The target is an archaeal thioredoxin-like fold domain-containing protein.

Target sequence: MKIEVFHSDPPCKKCQKSSEIAKKVAEEFEDITVEDFGPNDGRFDELGIMMTPTTVIEEQILKQGGVPREEEVRKAIQKFKGD

Starting antibody Fv, with heavy (HC) and light (LC) chains each numbered sequentially: VH: DVQLQESGPSLVKPSQTLSLTCSVTGDPESIFLWSWIRKFPGNRLEYMGFVSDKGIIFYNPSLKSRISITRDTSKNQYYLDLNSVTTEDTATYYCANNFGEYWGQGTLVTVSA VL: DIVLTQSPATLSVTPGNSVSLSCRASQSVRHFLHWYQQKSHESPRLLIKYAIFLESGIPSRFSGSGSGTDFTLSINSVETEDFGMYFCQQNKSYNWTFGGGTKLEIK

Predicted complex (target, then binder):
């Protein structure tokens, strides 16, 4: 399972917090990778991202423009693992 | 938490400008997008436009020349101005934030002679 | 403009039964599709964001599925509080549009 965090260049404070939350929650589960992306990767356009930070799980946007709550990330992971 | 409240006239005459205010209370750091939506008689919803914290402005093409959305950050308010109204602009008007995460209670505006 | 077509226009159901509501887009909106509930004399309430993610505080009997052009809102074991209007909305482009709505009513 892949979590992607999209950030400004340089990363903003909310961007850093979003990455920290994603990595922290991912440690509660097995086989989860967390990757960070800047605006130069072209990945923004592929996913239609309009604002930063944006948190994406399995190529689907969970939160755009703000920091997700830990419980939002956890529920999203559980949804993809326990469907 | 964020709370939104619309205010303004409930009756406007044709050809006048409809002006509404949305007052925002709660957590301003969580807000990145300010929008207006209206609901016509018959339950049709229309997204009127938005302004973002990055300065992006979008107006629905059906309203382009008539609509203005502006903000006053010192008052935590944002505004809708709709020029040259007709009876077809009769609707319930809502302010909303962050892709519809927060909504006001709505205000009915009737356009009538 | 991206047109969202909701069906059926009206859905009559006995409480306790399950229902599915359809939203079809005139072109792909990927996962940029959201579902709202609006009860009589209330503001719209966000139920599902980005096709599949349940908004905080929304009962787990609500779920969303689909991507691209075909989307479904499912309500497992409908309760009396669920009756009202349901709208889909897309934000794939800045010209955000709503579907025409489905009225969920008691049979």
């Amino acid at each position: 399972m892949k979590i992607e965090v999209f950030h400004s260049d340089p990363p903003c404070k909310k961007c850093q917090k979003s990455s920290e939350i994603a990595k922290k929650v991912a440690e509660e589960f097995e086989d989860i990778t967390v990757e960070d992306f800047g605006p130069n990767d072209g990945r923004f356009d592929e996913l239609g991202i309009m604002m930063t930070p944006t948190t994406v799980i399995e190529e689907q946007i969970l939160k755009q423009g703000g920091v997700p709550r830990e419980e939002e990330v956890r529920k999203a992971i559980q949804k993809f693992k326990g469907d | 938490d964020v709370q939104l409240q619309e205010s303004g006239p409930s009756l406007v005459k044709p050809s006048q400008t409809l002006s509404l205010t949305c007052s925002v209370t709660g957590d301003p750091e969580s807000i990145f997008l300010w929008s207006w939506i209206r609901k016509f008689p018959g339950n049709r919803l229309e997204y009127m436009g938005f302004v973002s914290d990055k300065g992006i402005i979008f107006y629905n093409p059906s309203l382009k020349s008539r609509i203005s959305i502006t903000r006053d950050t010192s008052k935590n308010q944002y505004y809708l101005d709709l020029n040259s109204v007709t009876t077809e602009d009769t609707a319930t008007y809502y302010c909303a934030n962050n892709f519809g995460e927060y909504w006001g209670q709505g205000t009915l505006v009737t356009v009538s002679a | 403009d991206i047109v969202l077509t909701q069906s059926p226009a009206t859905l009559s159901v006995t409480p306790g039964n399950s229902v599915s509501l359809s939203c079809r887009a005139s072109q792909s909106v990927r996962h940029f599709l959201h579902w709202y509930q609006q009860k009589s004399h209330e503001s719209p309430r966000l139920l599902i964001k980005y096709a599949i993610f349940l908004e905080s505080g929304i009962p787990s009997r609500f779920s969303g599925s689909g991507s691209g052009t075909d989307f479904t809102l499912s309500i497992n074991s409908v309760e009396t509080e669920d009756f009202g209007m349901y709208f889909c909305q897309q934000n794939k482009s800045y010209n955000w549009t709503f579907g025409g709505g489905t009225k969920l009513e008691i049979k």

All structures and binding effects described here are computed predictions, not measurements.

Round 1 makes LC F32V in CDR-L1, where the phenylalanine rests against target G48 and I61. Once it is introduced, the design is predicted to bind neither more tightly nor more weakly. Valine only grazes target I61, so the ring's contacts seem dispensable. The parent, meaning the best design so far, changes only when a round improves on it.

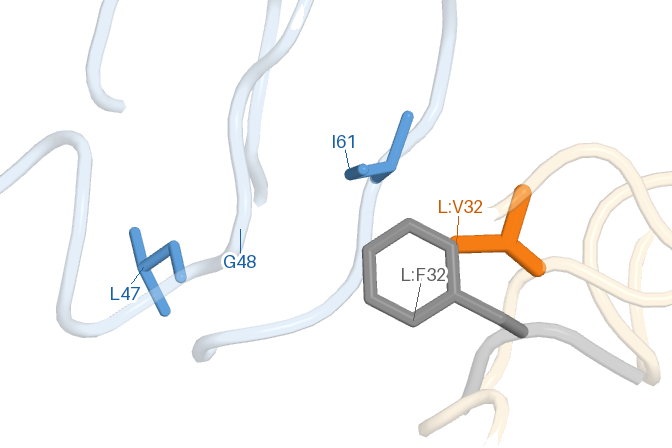
LC F32V beside target L47, G48 and I61, with the old side chain gray, the new one orange and target residues blue. In every panel, a dashed line is a polar contact in that particular model; the text follows the consensus of the predictions, so the two can differ.

Round 2 tries LC Y94Q in CDR-L3, replacing a tyrosine that lies against target M50. With glutamine there, the modelled complex is far weaker. No reliable binding geometry emerges, but a flexible, polar amide probably covers methionine poorly compared with an aromatic ring.

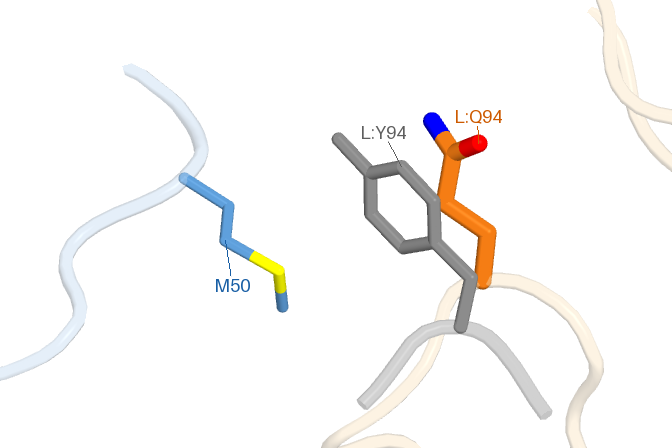
LC Y94Q beside target M50.

Round 3 tests LC F53L in CDR-L2, whose ring touches target strand residues Q60, I61 and L62 and helix residues A76 and F80. The replacement severely compromises predicted affinity. The variant cannot be placed with confidence; leucine may be too small to span strand and helix.

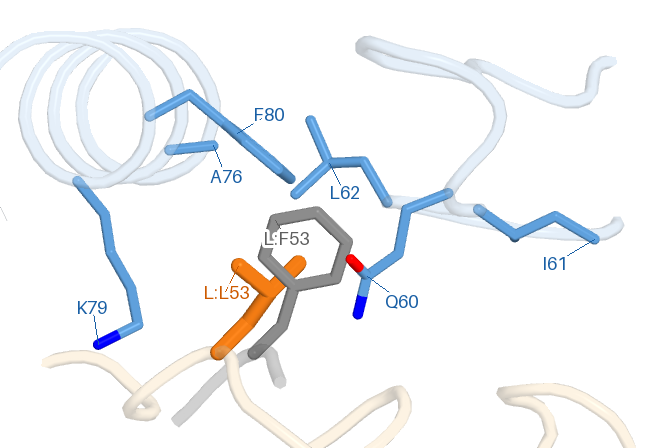
LC F53L among target Q60, I61, L62, A76 and F80.

Round 4 makes LC R30Y in CDR-L1, where arginine hydrogen-bonds to the backbone of target E46. Computed binding comes out about equal to the parent's. Tyrosine leans on target L47 and G48, perhaps trading the hydrogen bond for packing of similar value.

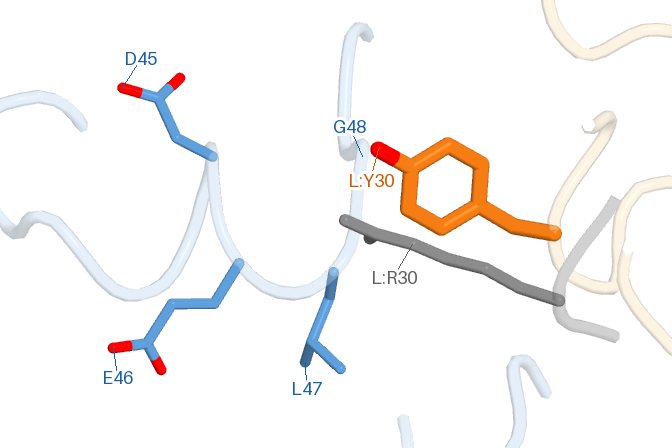
LC R30Y near target D45, E46, L47 and G48.

Round 5 brings LC I52K to CDR-L2, where isoleucine sits against target Q60 and K79. The bottom line is much poorer predicted binding. The new contacts are uncertain, but lysine would put a positive charge near target K79 while removing a branched hydrophobic surface.

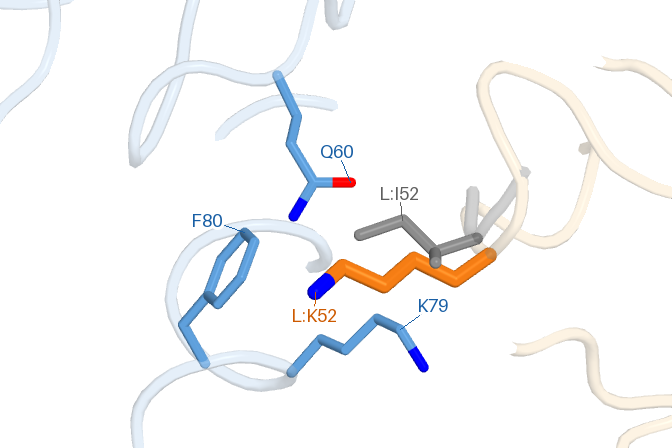
LC I52K, overlaid on the parent's pose, near target Q60, K79 and F80.

Round 6 tries LC F53Y, adding a hydroxyl to the ring that meets target Q60, I61, L62, A76 and F80. Once it is added, the design becomes a far weaker binder in the prediction. No dependable arrangement is found; plausibly this largely nonpolar site has neither room nor a partner for the hydroxyl.

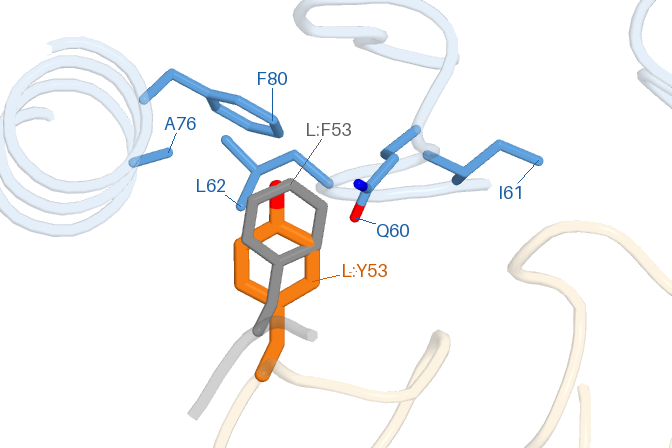
LC F53Y among target Q60, I61, L62, A76 and F80.

Round 7 makes LC S56P in CDR-L2, at a serine that just brushes target R69. When proline is introduced, the modelled complex is essentially no different in strength. Proline contacts target R69 and E72, but packing against these charged residues apparently adds little.

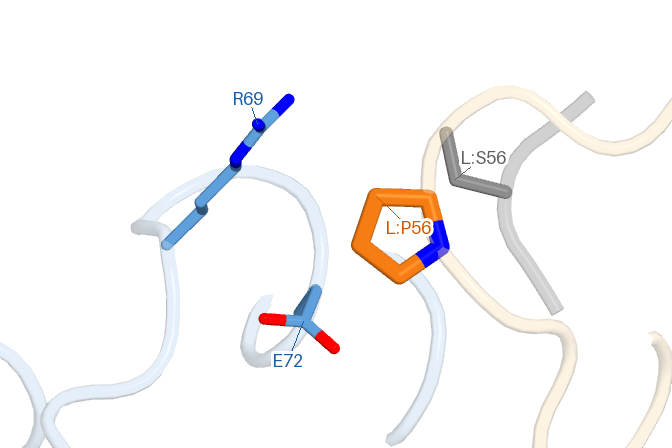
LC S56P near target R69 and E72.

Round 8 tests LC Y50F in CDR-L2, where tyrosine rests on target I61 and hydrogen-bonds to target Q64. The replacement gives an improved predicted affinity and is carried forward. Phenylalanine lies along target I61, L62 and Q64, and LC F53 now also reaches target I57. Losing the hydroxyl may let the loop settle against the target strand.

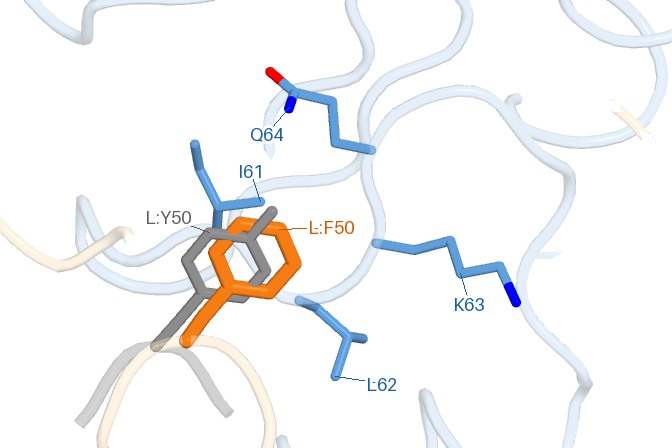
LC Y50F beside target I61, L62, K63 and Q64.

Round 9 tries LC I52V, trimming one carbon from the side chain that meets target Q60 and K79. Predicted binding comes out far weaker than the parent's, with no trustworthy geometry to inspect. Since valine and lysine both fare badly, isoleucine's particular size and shape probably matter.

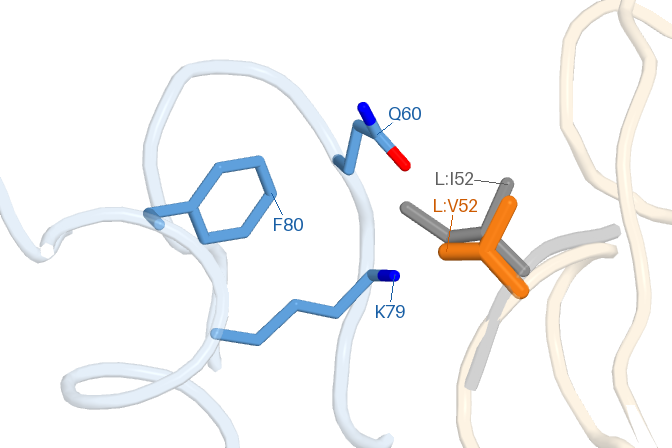
LC I52V near target Q60, K79 and F80.

Round 10 makes LC S93D in CDR-L3, where serine has only a glancing contact with target M50. The net result is improved predicted binding, and this design becomes the parent. Aspartate touches target M50 just as lightly, while LC F53 gains contact with target K79. The local contacts do not explain the gain.

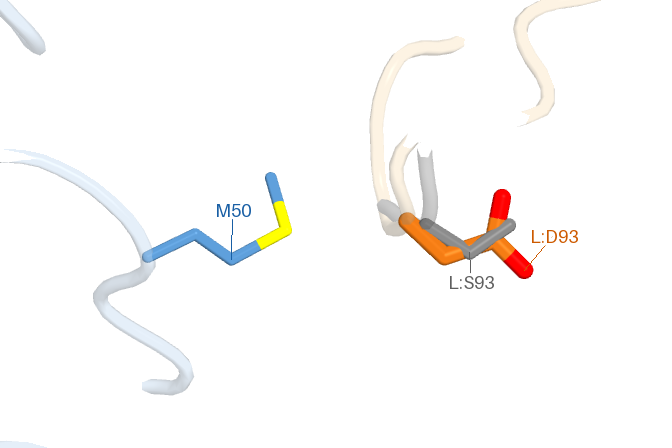
LC S93D beside target M50.

Round 11 tests LC R30K, at the arginine that bonds to the backbone of target E46. Once lysine is in place, the design is expected to bind more weakly. Lysine merely skims target D45 through G48, and HC K54 loses its contacts with target C12 and T52. Unlike tyrosine, lysine seems to give up the hydrogen bond without supplying packing in return.

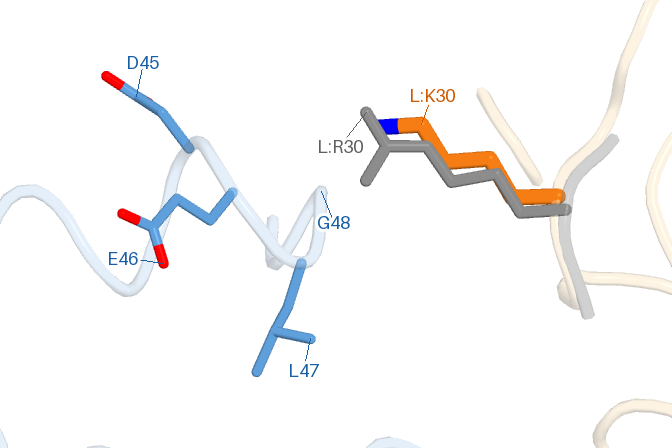
LC R30K near target D45, E46, L47 and G48.

Round 12 makes HC F32L in CDR-H1, where the ring lies along target K63, Q64, G65 and G66. When leucine is introduced, the computed complex is much weaker. Of those contacts only G65 remains; HC I31 and D53 also let go of target K14, and HC F50 of target M51. A shorter, branched side chain may seat this region poorly.

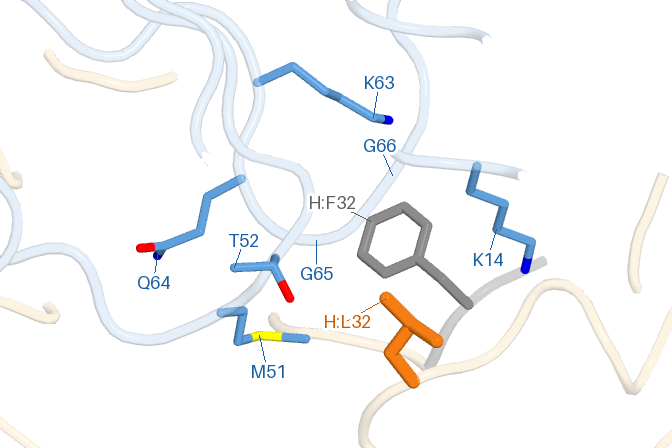
HC F32L near target K14, M51 and K63 through G66.

Round 13 tries LC S56H, at a serine with no persistent target contact in this parent. The replacement leaves predicted affinity conserved. Histidine finds no lasting partner either, which suggests a position on the rim of the interface.

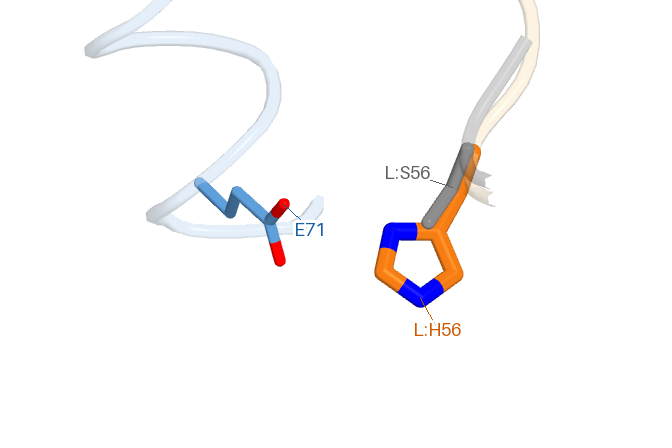
LC S56H near target E71.

Round 14 combines HC I31T and HC F32M. The isoleucine's backbone hydrogen-bonds to target K14, and the phenylalanine covers target K63 through G66. With the pair, predicted binding comes out stronger than the parent's, and both are kept.

Threonine preserves the backbone bond, while methionine nestles against target K14, P53 and G65. HC E29 gains packing and a backbone-to-backbone hydrogen bond with target V67, and HC D1 forms a salt bridge with target R69, although HC F50 and K54 lose contacts. Unbranched methionine may adapt where leucine could not, but neither replacement can be credited alone.

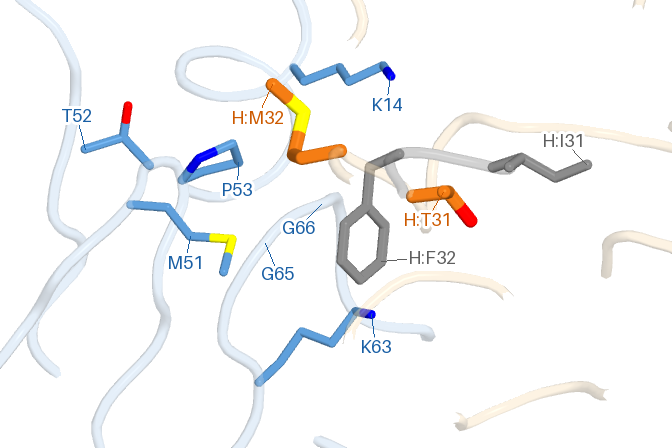
HC I31T and F32M near target K14, P53, K63, G65 and G66.

Round 15 makes LC S56T, where serine again lightly brushes target R69. The bottom line is that predicted binding is unaffected. Threonine makes the same faint contact, so this position seems to contribute little.

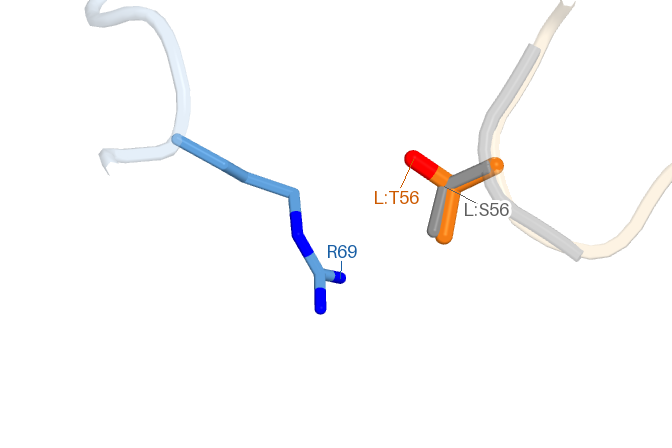
LC S56T beside target R69.

Round 16 revisits LC F53L, with the ring now touching target I57, Q60, I61, L62, A76, K79 and F80. Once leucine is introduced, the design becomes a weaker binder in the model. Leucine holds only target L62, and LC H31, F50 and I52 lose packing too. The penalty is milder than in round 3, possibly because the rest of the interface now offers more support.

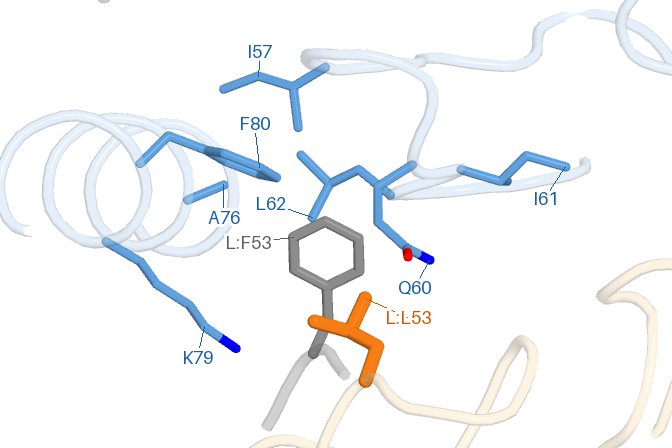
LC F53L among target I57, Q60, I61, L62, A76, K79 and F80.

Round 17 tests LC F50Y, restoring the hydroxyl on the ring that lies along target I61, L62 and Q64. When tyrosine returns, the predicted complex is about as tight as before, so the parent stays. Tyrosine keeps target I61 and L62 and hydrogen-bonds to the backbone of target Q64. Phenylalanine's advantage in round 8 therefore appears to depend on the surrounding design.

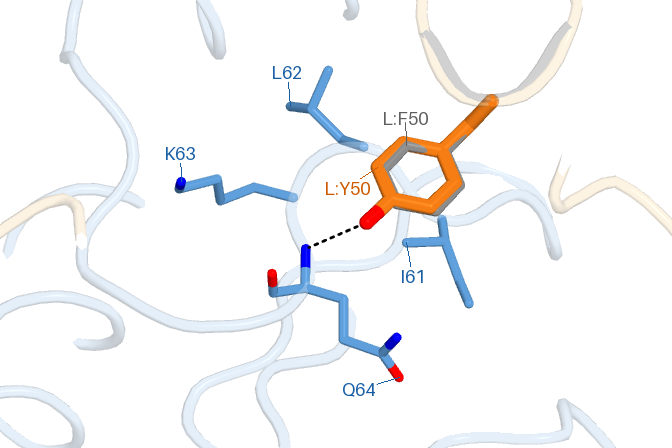
LC F50Y beside target I61, L62, K63 and Q64.

The best design overall comes from round 14. It carries LC Y50F, LC S93D, HC I31T and HC F32M, and is predicted to bind far better than the start, with a confidently modelled interface.

Final sequence: VH: DVQLQESGPSLVKPSQTLSLTCSVTGDPESTMLWSWIRKFPGNRLEYMGFVSDKGIIFYNPSLKSRISITRDTSKNQYYLDLNSVTTEDTATYYCANNFGEYWGQGTLVTVSA VL: DIVLTQSPATLSVTPGNSVSLSCRASQSVRHFLHWYQQKSHESPRLLIKFAIFLESGIPSRFSGSGSGTDFTLSINSVETEDFGMYFCQQNKDYNWTFGGGTKLEIK

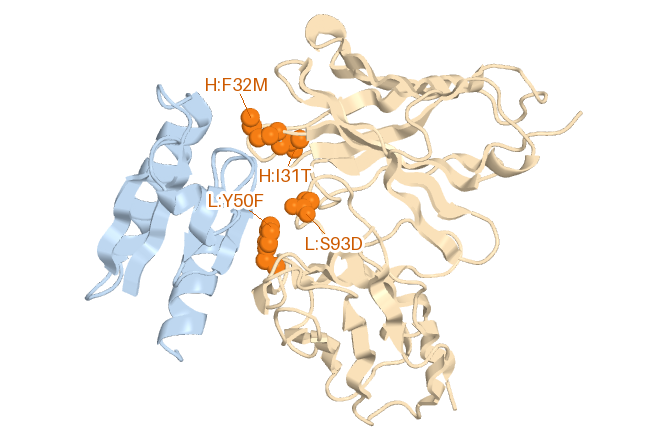
The whole final complex, with the target pale blue, the binder pale orange and side chains that differ from the start as orange spheres.

Against this target, the predictions favor a closely fitted hydrophobic CDR-L2. They call for phenylalanine at LC 53, between the target's Q60–L62 strand and its A76–F80 helix, and isoleucine at LC 52, against target Q60 and K79. LC 50 accepts phenylalanine or, in the final setting, tyrosine. Elsewhere they favor tyrosine at LC 94 over target M50, aspartate at LC 93 for reasons that remain unclear, and either hydrogen-bonding arginine or packing tyrosine at LC 30.

On the heavy chain, they favor threonine and methionine together at HC 31 and 32, in a CDR-H1 whose backbone bonds to target K14, K63 and V67. Modelled salt bridges also join HC D1, E29, D53 and E101 to target R69, K17, K14 and K63, respectively, though no round tests their worth.

LC 56 tolerates varied side chains and LC 32 tolerates valine, without predicted gain. The predictions argue against leucine or tyrosine at LC 53, valine or lysine at LC 52, glutamine at LC 94, lysine at LC 30 and leucine at HC 32. At these positions, even a chemically conservative replacement can be costly.